Mutating a minibinder against a MurR/RpiR family regulator

The binder covers a surface made of short helical stretches and several loops on its target, a MurR/RpiR family transcriptional regulator from Enterobacterales. Phenylalanines and other nonpolar side chains lie there among arginines, histidines and exposed backbone groups. All structures and outcomes here are computed predictions, and none is measured.

Target: MAYVQRHFSDVTDNITDTLNKMNAQDLEKAIALLCDPEKRLYVIGSASANALAEYFYLLGRYIKKDIVLLDANIGNLPHKLVDSRRGDVLLAISYFRFSSVTTRLVRWFHQHRGDTVVITDREVNPFSHFASVVLLTESRHKGLFNSRSAGFVLIEALVNYMGEVTGKELGDNFQVMESLFEEFNVFNK

Starting binder: MTLEERLAILEDEKFDVGMQIVAVTQADGPLENEIGMTEENKARLRELEGEFKIILKQIQEVEAAMQ

A model of the two together, with the target as the first chain:
């Protein structure tokens, strides 16, 4: 029990530190990029960050219809990116010890497409050369694995904020999603 | 040397250092923390991080001068 209580305390500290270091202008810029209804949003995460990318995708699809989830572990990234256009947006999630695939994609996307929002845990990282916005989340933990809990909190905050910004237009996308859940009986009634 | 030319050089240097950071952080294995890194690679990482911060400051100074 004491070990688990210490973990919860460490994670709480990470969440607090993440908020205290957050730049309001960076957050607003990130939301503006992630919400743009005229731009397709690509999302990628590597290793444990893939879970954050998937979580963002599942929640974000209620808010924005043009989100494409990429998988850094699948060799068909070109097939998923071929339809991308100049002006599209990339959300990349990559923590220390940084993904080479994600770094190369952020560079490619910056050079050939559009703006990139990066979520990472180090102020000095290989993405800042190309990224339009870098959002930092604390991931330090004394145990065997670093913690992604602050990252999940940020994902939840971003998607909820995207919902607030989108506001009046949410109804159309929610209606489609609700109809699909009903058709496939996703909630088993 | 123009400010634009100096900025281009600094951006190239920043990219090179960034890729060296990628290489040194993955040199000892794919763990997502420092547990698997050698002391040599941790020291090299600290050195590269210092170089990166200096380049960032220089870029900010050039960009301010271009305003």
């Amino acid at each position: 029990m004491a070990y688990v209580q210490r973990h919860f305390s460490d994670v709480t500290d990470n969440i607090t530190d993440t908020l205290n270091k957050m730049n309001a202008q960076d957050l607003e810029k990130a939301i503006a990029l992630l919400c743009d209804p005229e731009k397709r949003l690509y999302v990628i995460g590597s290793a444990s960050a893939n879970a954050l990318a998937e979580y963002f995708y599942l929640l974000g699809r209620y808010i924005k219809k043009d989100i494409v989830l990429l998988d850094a572990n699948i060799g068909n990234l070109p097939h998923k990116l071929v339809d991308s256009r100049r002006g599209d947006v990339l959300l990349a999630i990559s923590y220390f010890r940084f993904s080479s695939v994600t770094t190369r994609l952020v560079r490619w996307f910056h050079q050939h497409r559009g703006d990139t929002v990066v979520i990472t845990d180090r102020e000095v990282n290989p993405f800042s050369h190309f990224a339009s916005v870098v959002l930092l989340t604390e991931s330090r933990h004394k145990g065997l694995f670093n913690s992604r809990s602050a990252g999940f909190v940020l994902i939840e905050a971003l998607v909820n904020y995207m919902g607030e910004v989108t506001g009046k237009e949410l109804g159309d996308n929610f209606q489609v999603m609700e109809s699909l859940f009903e058709e496939f009986n996703v909630f088993n009634k | 040397m123009t400010l634009e030319e100096r900025l281009a050089i600094l951006e190239d240097e920043k990219f090179d250092v960034g890729m060296q950071i990628v290489a040194v952080t993955q040199a000892d294995g794919p763990l997502e923390n420092e547990i698997g890194m050698t002391e040599e690679n941790k020291a090299r990482l600290r050195e590269l991080e210092g170089e990166f911060k200096i380049i960032l400051k220089q870029i900010q100074e050039v960009e301010a001068a271009m305003q």

The binder has two helices joined by a loop. Its first helix runs across the target's His129, Phe130, Pro126 and Phe98, its loop meets Phe96, Arg97 and Arg148, and its second helix lies by Arg122 and Val124. Mutations always refer to the binder, and residues numbered 96 or higher belong to the target. Each round is compared with the reference, the best design so far, beginning with the starting binder.

Round 1 evaluates G18A+T25V+D28R, and the predicted effect on binding is unfavorable. In the reference, the binder's Gly18 and Asp28 only graze the target, while Thr25 rests against Phe96 and Arg97 and hydrogen bonds to the Arg97 backbone. Valine lacks the hydroxyl for that bond, and Arg28 brings positive charge near Arg97. Either could hurt, but the variant has no reliable modelled placement to inspect.

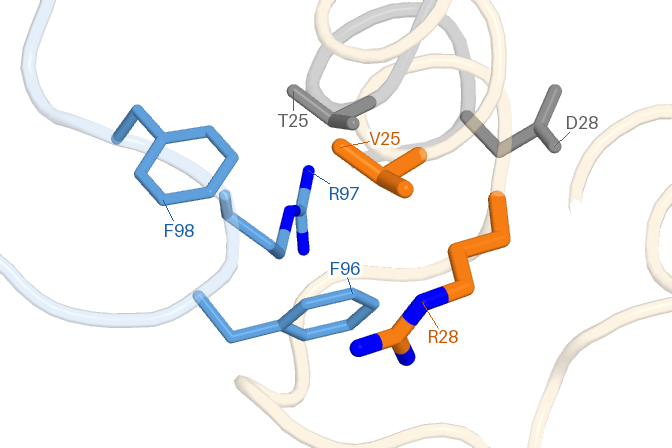
T25V+D28R near the target's Phe96, Arg97 and Phe98, with old side chains gray, new ones orange and target residues blue. Dashes in these pictures mark polar contacts in a single prediction; the text goes by what most predictions agree on, which may be fewer bonds.

In round 2, the thing to know about E34D+M37I is that it leaves the predicted interaction about where it was. Both mutations sit in the binder's loop. Asp34 keeps glutamate's salt bridge to the target's Arg122 and adds a hydrogen bond to Asn146, while Ile37 keeps methionine's contact with Phe96 and also reaches Arg97. Preserving charge and nonpolar character seems sufficient here, and the reference stays.

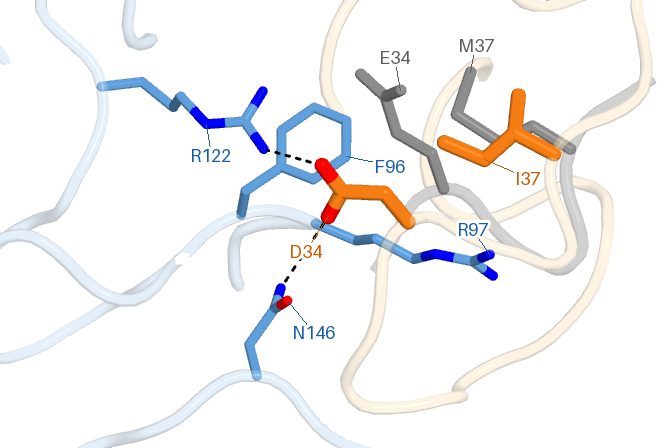
E34D+M37I with the target's Phe96, Arg97, Arg122 and Asn146.

Round 3 brings G18M+I21N+Q26L, which weakens the predicted association relative to the reference. Along the first helix, Ile21 normally leans on the target's Phe98, and Gln26 hydrogen bonds to that residue's backbone. The mutations make the nonpolar partner polar and the polar one nonpolar, while adding bulk near Pro126. These mismatches are plausible causes, though the variant's position on the target is too uncertain to confirm them.

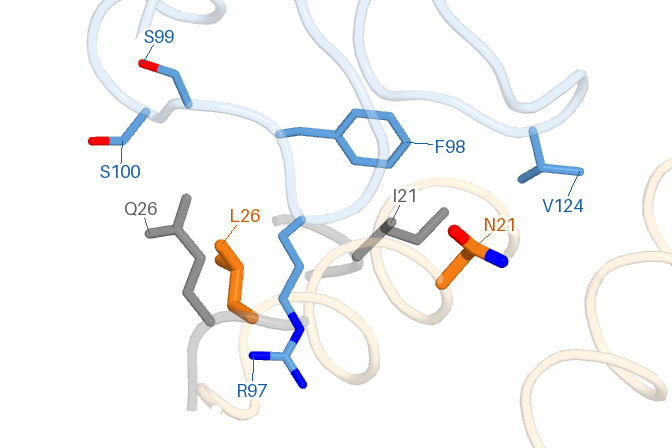
Q26L+I21N with the target's Arg97, Phe98, Ser99, Ser100 and Val124.

Once V22L+N33E is introduced in round 4, the modelled interaction weakens. The binder's Val22 had fitted against the target's Ser100 and Pro126, and Asn33 had hydrogen bonded to the Leu144 backbone. Leucine may crowd the first site, and glutamate cannot donate a hydrogen bond at the second. No dependable bound arrangement emerges, so both ideas remain conjecture.

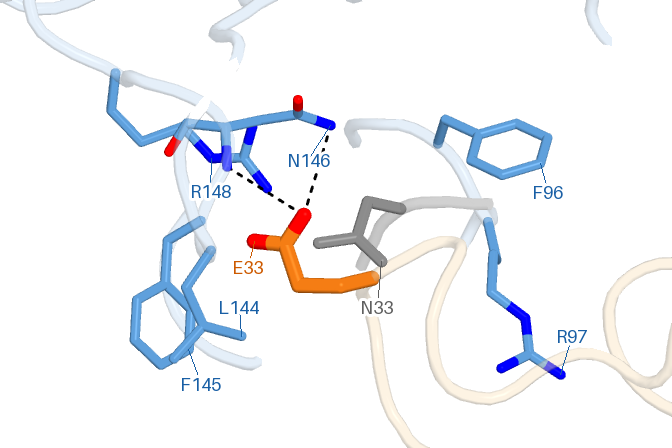
N33E beside the target's Phe96, Arg97, Leu144, Phe145, Asn146 and Arg148.

Judged against the reference, the K14L+N33K variant of round 5 has a far firmer predicted hold. In the first helix, Lys14 touched only the target's His129, whereas Leu14 also covers Phe130, a suitable partner for a nonpolar side chain. In the loop, Lys33 trades asparagine's bond to Leu144 for hydrogen bonds to the backbone of His141 and Gly143, and lies along Phe145 and Asn146. The binder's Glu11 also gains a hydrogen bond to His110, and Phe15 shifts from His129 toward Thr103 and Arg104. The credit cannot be divided, and both mutations enter the new reference.

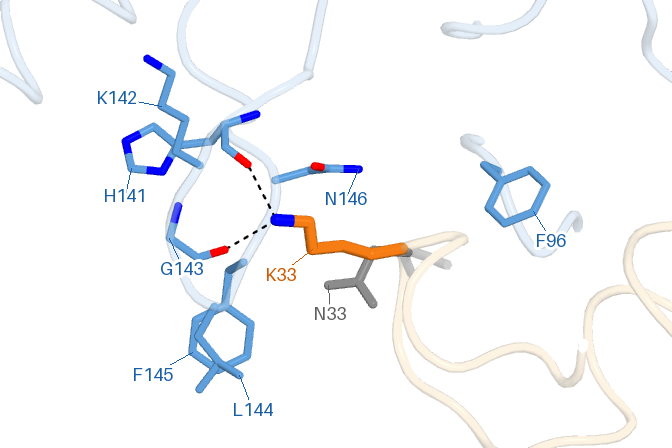
N33K with the target's Phe96 and the stretch from His141 to Asn146.

Round 6 evaluates F15Q+E34D+L45A, and the predicted call is strongly unfavorable. The binder's Phe15 spans the target's Thr103, Arg104, Arg107 and Phe130, but glutamine retains only Arg107. Ala45, in the second helix, falls short of Phe96, which leucine reached. Asp34 also loses the Arg122 salt bridge it managed in round 2. Thinner nonpolar coverage at both ends of the interface probably contributes.

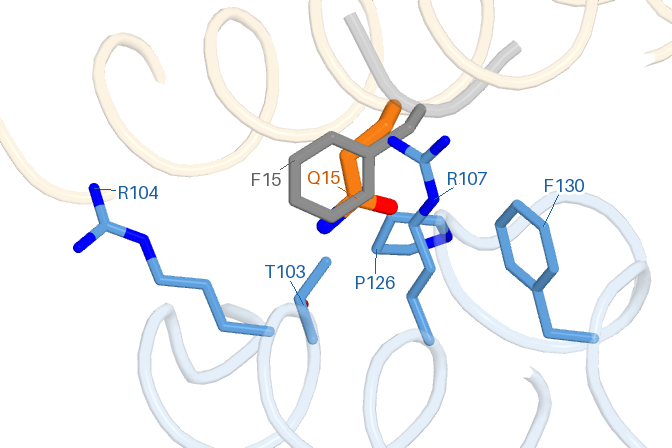
F15Q with the target's Thr103, Arg104, Arg107, Pro126 and Phe130.

For round 7, G18L+Q26H turns out to weaken the predicted interaction greatly. Locally it looks productive: Leu18 reaches the target's Pro126 and Phe130, and His26 keeps the Phe98 backbone bond while adding one to Arg97. Yet the binder's Glu11 loses His110, Leu14 loses Phe130 and Ile21 loses Phe98. A side chain in place of Gly18 may prop the helix away from the surface, which would also fit rounds 1 and 3.

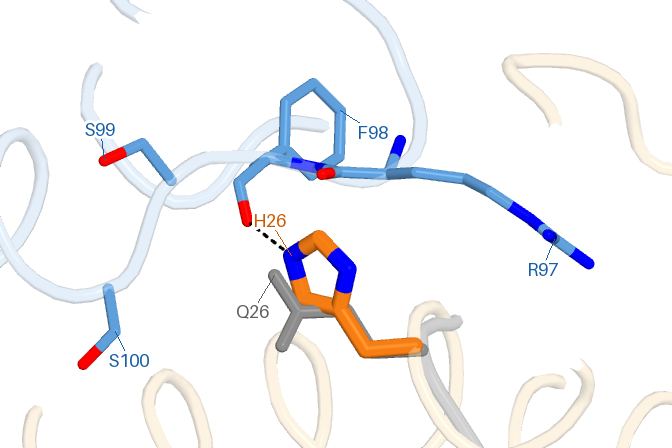
Q26H with the target's Arg97, Phe98, Ser99 and Ser100.

Relative to the reference, L14M+L31M in round 8 sharply weakens the modelled association. Met14 meets the target's His129 and Phe130 just as leucine does, and Met31 keeps the loop's backbone bond to Arg97 while adding Leu144. The losses appear in the second helix, which gives up contacts with Val124, Ser128 and His129. The contacts at the mutated sites do not explain so large a drop.

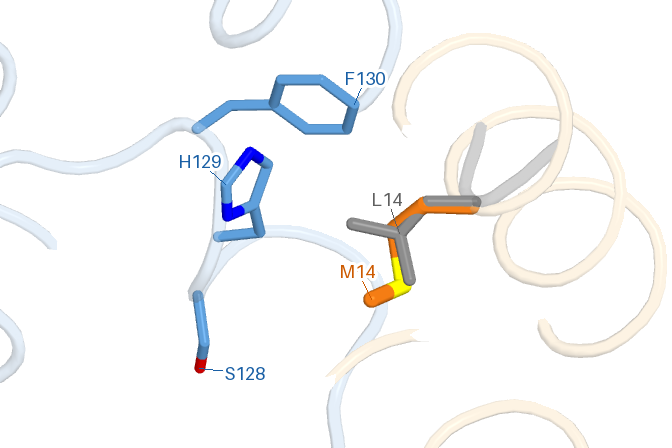
L14M with the target's Ser128, His129 and Phe130.

With E11D+F15L introduced in round 9, the predicted interaction weakens substantially. The binder's Glu11 hydrogen bonds to the target's His110 and His129, but the shorter aspartate makes neither bond and only skims nearby residues. Leu15 keeps Arg107 alone from the patch that phenylalanine covers. Both mutations preserve general chemical character, so reach and shape appear to matter on this part of the helix.

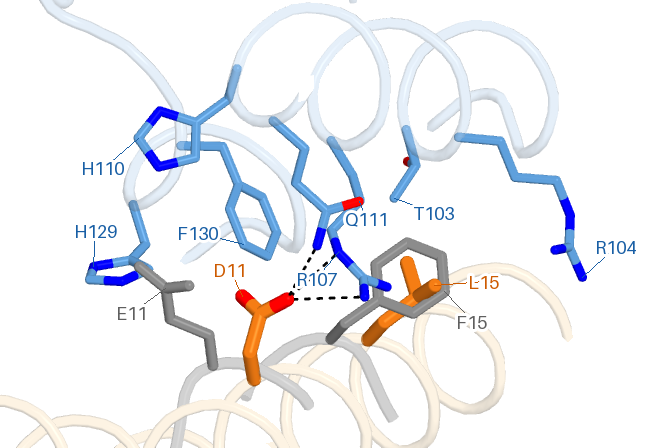
E11D+F15L with the target's Thr103, Arg104, Arg107, His110, Gln111, His129 and Phe130.

In round 10, the E32R+K33F+E49D variant's predicted hold is neither clearly firmer nor looser, and the reference stays. Arg32 abandons glutamate's bonds to the target's Ser48, Asn146 and Arg148. Phe33 gives up lysine's backbone partners and settles against Phe96, while Asp49 preserves the Arg122 salt bridge and Val124 contact. New nonpolar contact may compensate, or the loop's polar bonds may contribute less than they appear to.

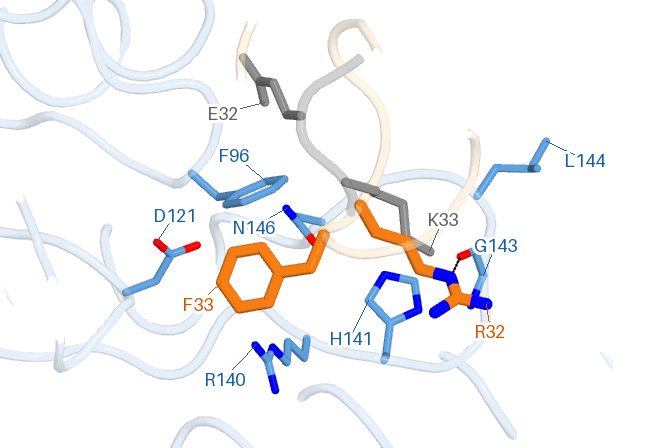
K33F+E32R with the target's Phe96, Asp121, Arg140, His141, Gly143, Leu144 and Asn146.

Round 11 evaluates F52A+L56R, and the computed effect on binding is heavily unfavorable. In the second helix, Phe52 lies over the target's Asn125, Pro126 and Ser128, and Leu56 meets His129. Neither replacement keeps a lasting contact, and the binder's Leu14 and Lys53 lose partners too. This face seems to need nonpolar bulk, which alanine lacks and charged arginine supplies poorly.

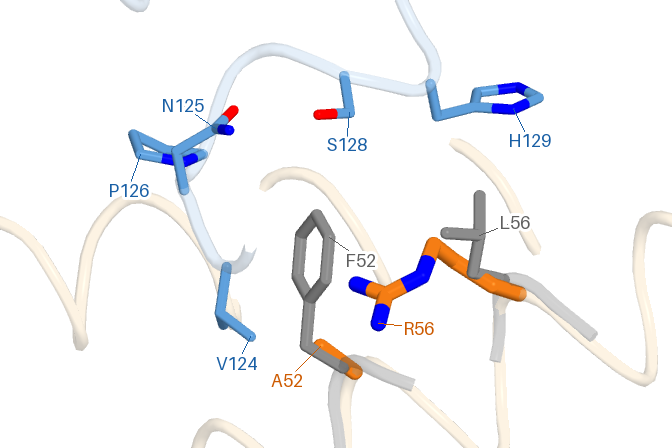
F52A+L56R with the target's Val124, Asn125, Pro126, Ser128 and His129.

The main point about V22Y+G36S, in round 12, is that it greatly weakens the predicted interaction. The binder's Val22 nestles among the target's Phe98, Ser100 and Pro126, whereas tyrosine loses Pro126 and picks up Ser99. Ser36 drops glycine's faint contact with Arg97. Glu11, Leu14 and Met19 also lose partners along the first helix, suggesting, as round 4 does, that position 22 has little spare room.

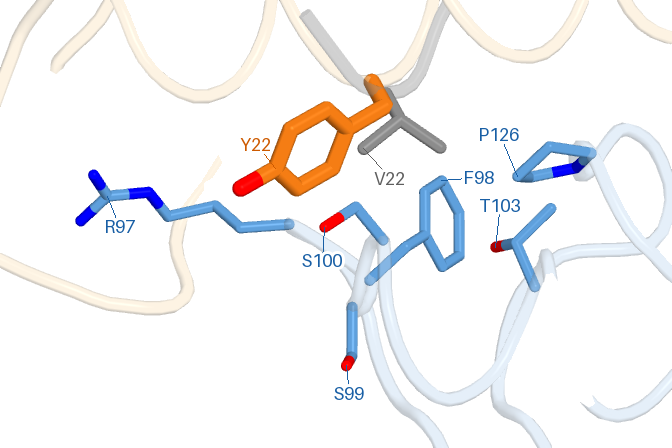
V22Y with the target's Arg97, Phe98, Ser99, Ser100, Thr103 and Pro126.

Relative to the reference, P30A+E32K in round 13 does not appreciably alter the predicted association, and it is not retained. Ala30 loses proline's marginal contact with the target's Arg97. Lys32 merely brushes Arg97, forfeiting glutamate's hydrogen bonds and its Arg148 salt bridge. This second tolerated charge reversal suggests that the salt bridge is dispensable, perhaps because water competes for it.

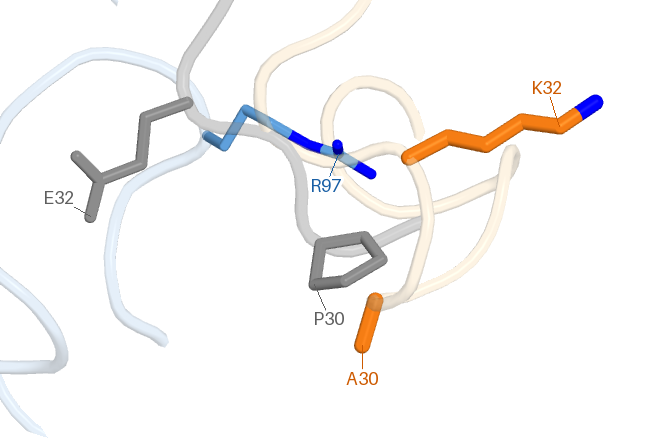
E32K+P30A near the target's Arg97, with the old binder superimposed on the new pose.

Once F15W+L56N is introduced in round 14, the modelled interaction becomes much weaker. Trp15 touches the same target residues as phenylalanine, but the binder's Glu11, Leu14 and Met19 lose His110, Phe130 and Ser100, respectively. Polar Asn56 drops leucine's contact with His129. The larger ring may displace the first helix, or the second may lose its footing, and this pairing cannot distinguish the two.

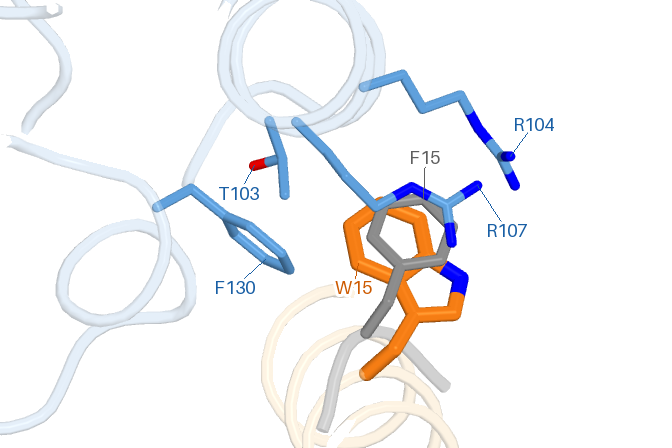
F15W with the target's Thr103, Arg104, Arg107 and Phe130.

Against the reference, round 15's E34D+G36I+L45S variant has a far looser predicted hold. Ile36 gains contact with the target's Arg97, but Ser45 leaves Phe96, Asp34 misses Arg122, and several first-helix contacts disappear. As in round 6, the salt bridge fails when Asp34 accompanies a small residue at 45. Leu45 may therefore help seat the loop as well as cover Phe96.

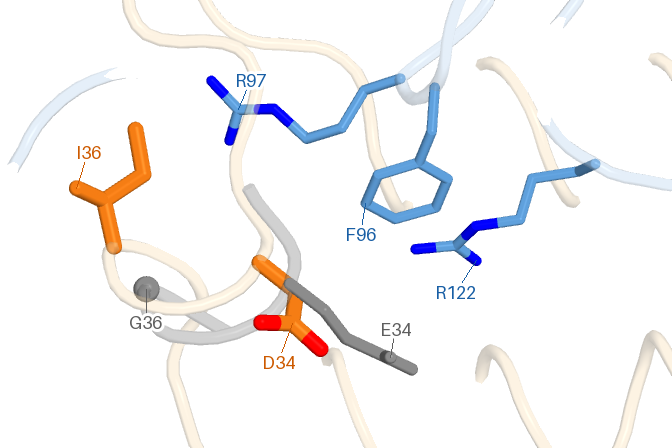
E34D+G36I with the target's Phe96, Arg97 and Arg122.

Round 16 evaluates Q26N+I59V+E63V, and the predicted call is favorable. Asn26 keeps glutamine's hydrogen bond to the target's Phe98 backbone, and now also lies against Arg97 and hydrogen bonds to it. In the second helix, Val59 still meets His129, and Val63 remains at its fringe. The binder's Glu11, Val22 and Leu31 gain Phe130, Thr103 and Leu144, respectively. The shorter amide may allow closer seating, though its effect is not isolated. All three mutations enter the new reference.

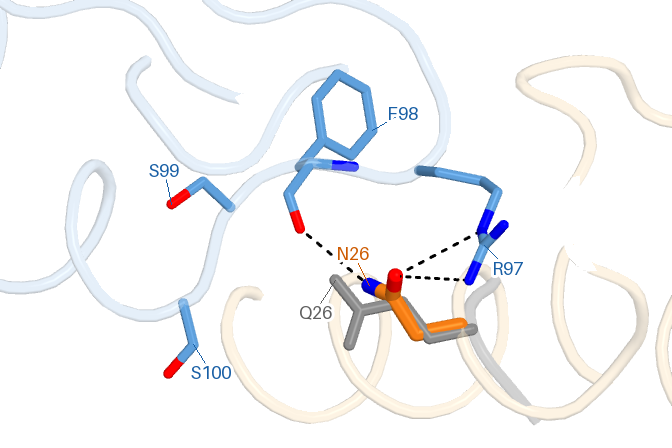
Q26N with the target's Arg97, Phe98, Ser99 and Ser100.

What matters about F15L+F52W+V59I, in round 17, is that it markedly weakens the predicted interaction. Leu15 loses the target's Thr103 and Arg104, as in round 9. Trp52 keeps Val124 and Asn125 but leaves Pro126 and Ser128, so the bigger ring touches less of this loop. Ile59 still meets His129, making the two phenylalanine replacements the likelier causes.

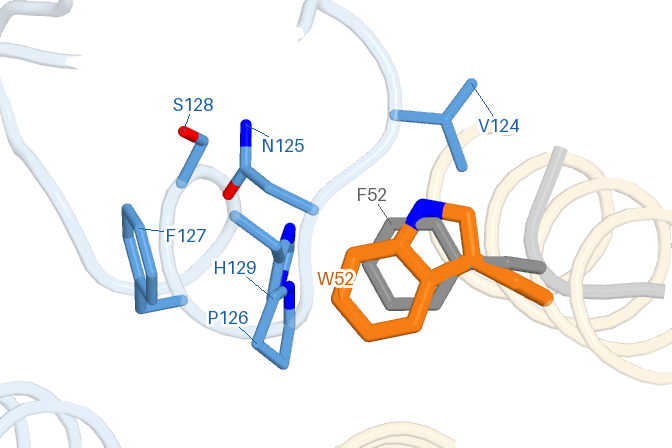
F52W with the target's residues from Val124 to His129.

Relative to the reference, N26Y+E32V+L56T in round 18 greatly weakens the computed association. Tyr26 keeps the bond to the target's Phe98 backbone but loses the one to Arg97. Val32 exchanges glutamate's polar bonds for contact with Phe145, and Thr56 leaves Ser128 and His129. Since losing Glu32 was tolerated earlier, positions 26 and 56 are the stronger suspects.

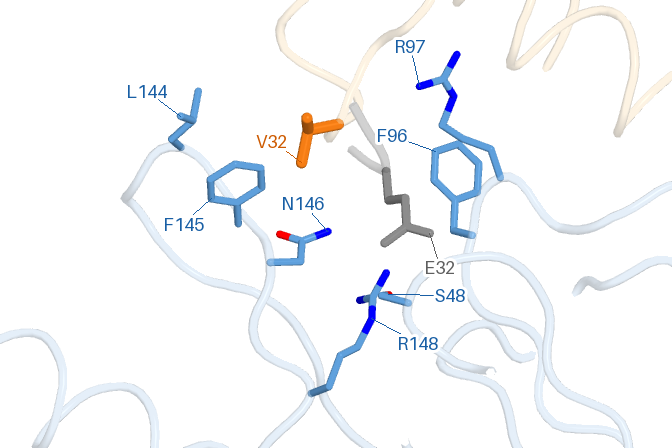
E32V with the target's Ser48, Phe96, Arg97, Leu144, Phe145, Asn146 and Arg148.

The best design overall comes from round 16 and carries K14L+Q26N+N33K+I59V+E63V. Its interface is modelled with confidence, and it is predicted to bind far better than the starting binder.

Final binder: MTLEERLAILEDELFDVGMQIVAVTNADGPLEKEIGMTEENKARLRELEGEFKIILKQVQEVVAAMQ

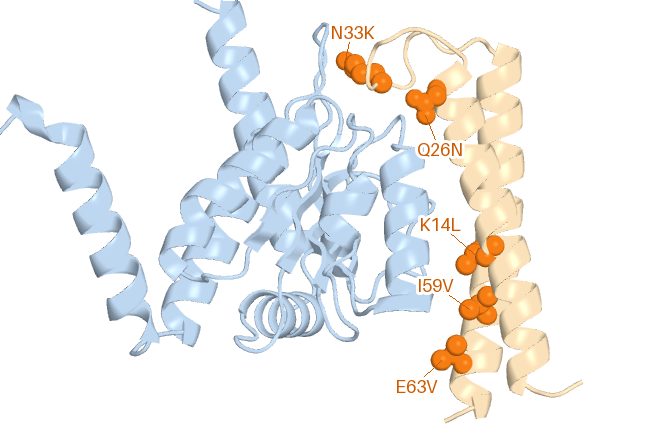
The whole final complex, with the target pale blue, the binder pale orange and side chains that differ from the start as orange spheres.

Although every mutation was tried in combination, the predictions favor a consistent kind of binder. On the first helix, they favor a long acid at 11 reaching the target's His110 and His129, leucine at 14 over His129 and Phe130, and phenylalanine at 15 between Phe130 and the Thr103 to Arg107 stretch. Glycine at 18 and valine at 22 appear to allow a close fit, with a short amide at 26 bonding to Arg97 and Phe98. On the second helix, they favor Leu45 against Phe96, Phe52 over Val124 to Ser128, and Leu56 beside His129. Acids at 34 and 49 suit Arg122. Lysine at 33 suits the backbone of His141 and Gly143, although positions 32 and 33 tolerate other chemistry. The predictions argue against adding bulk at 18 or 22, resizing the rings at 15 or 52, and putting small or polar side chains at 45 or 56.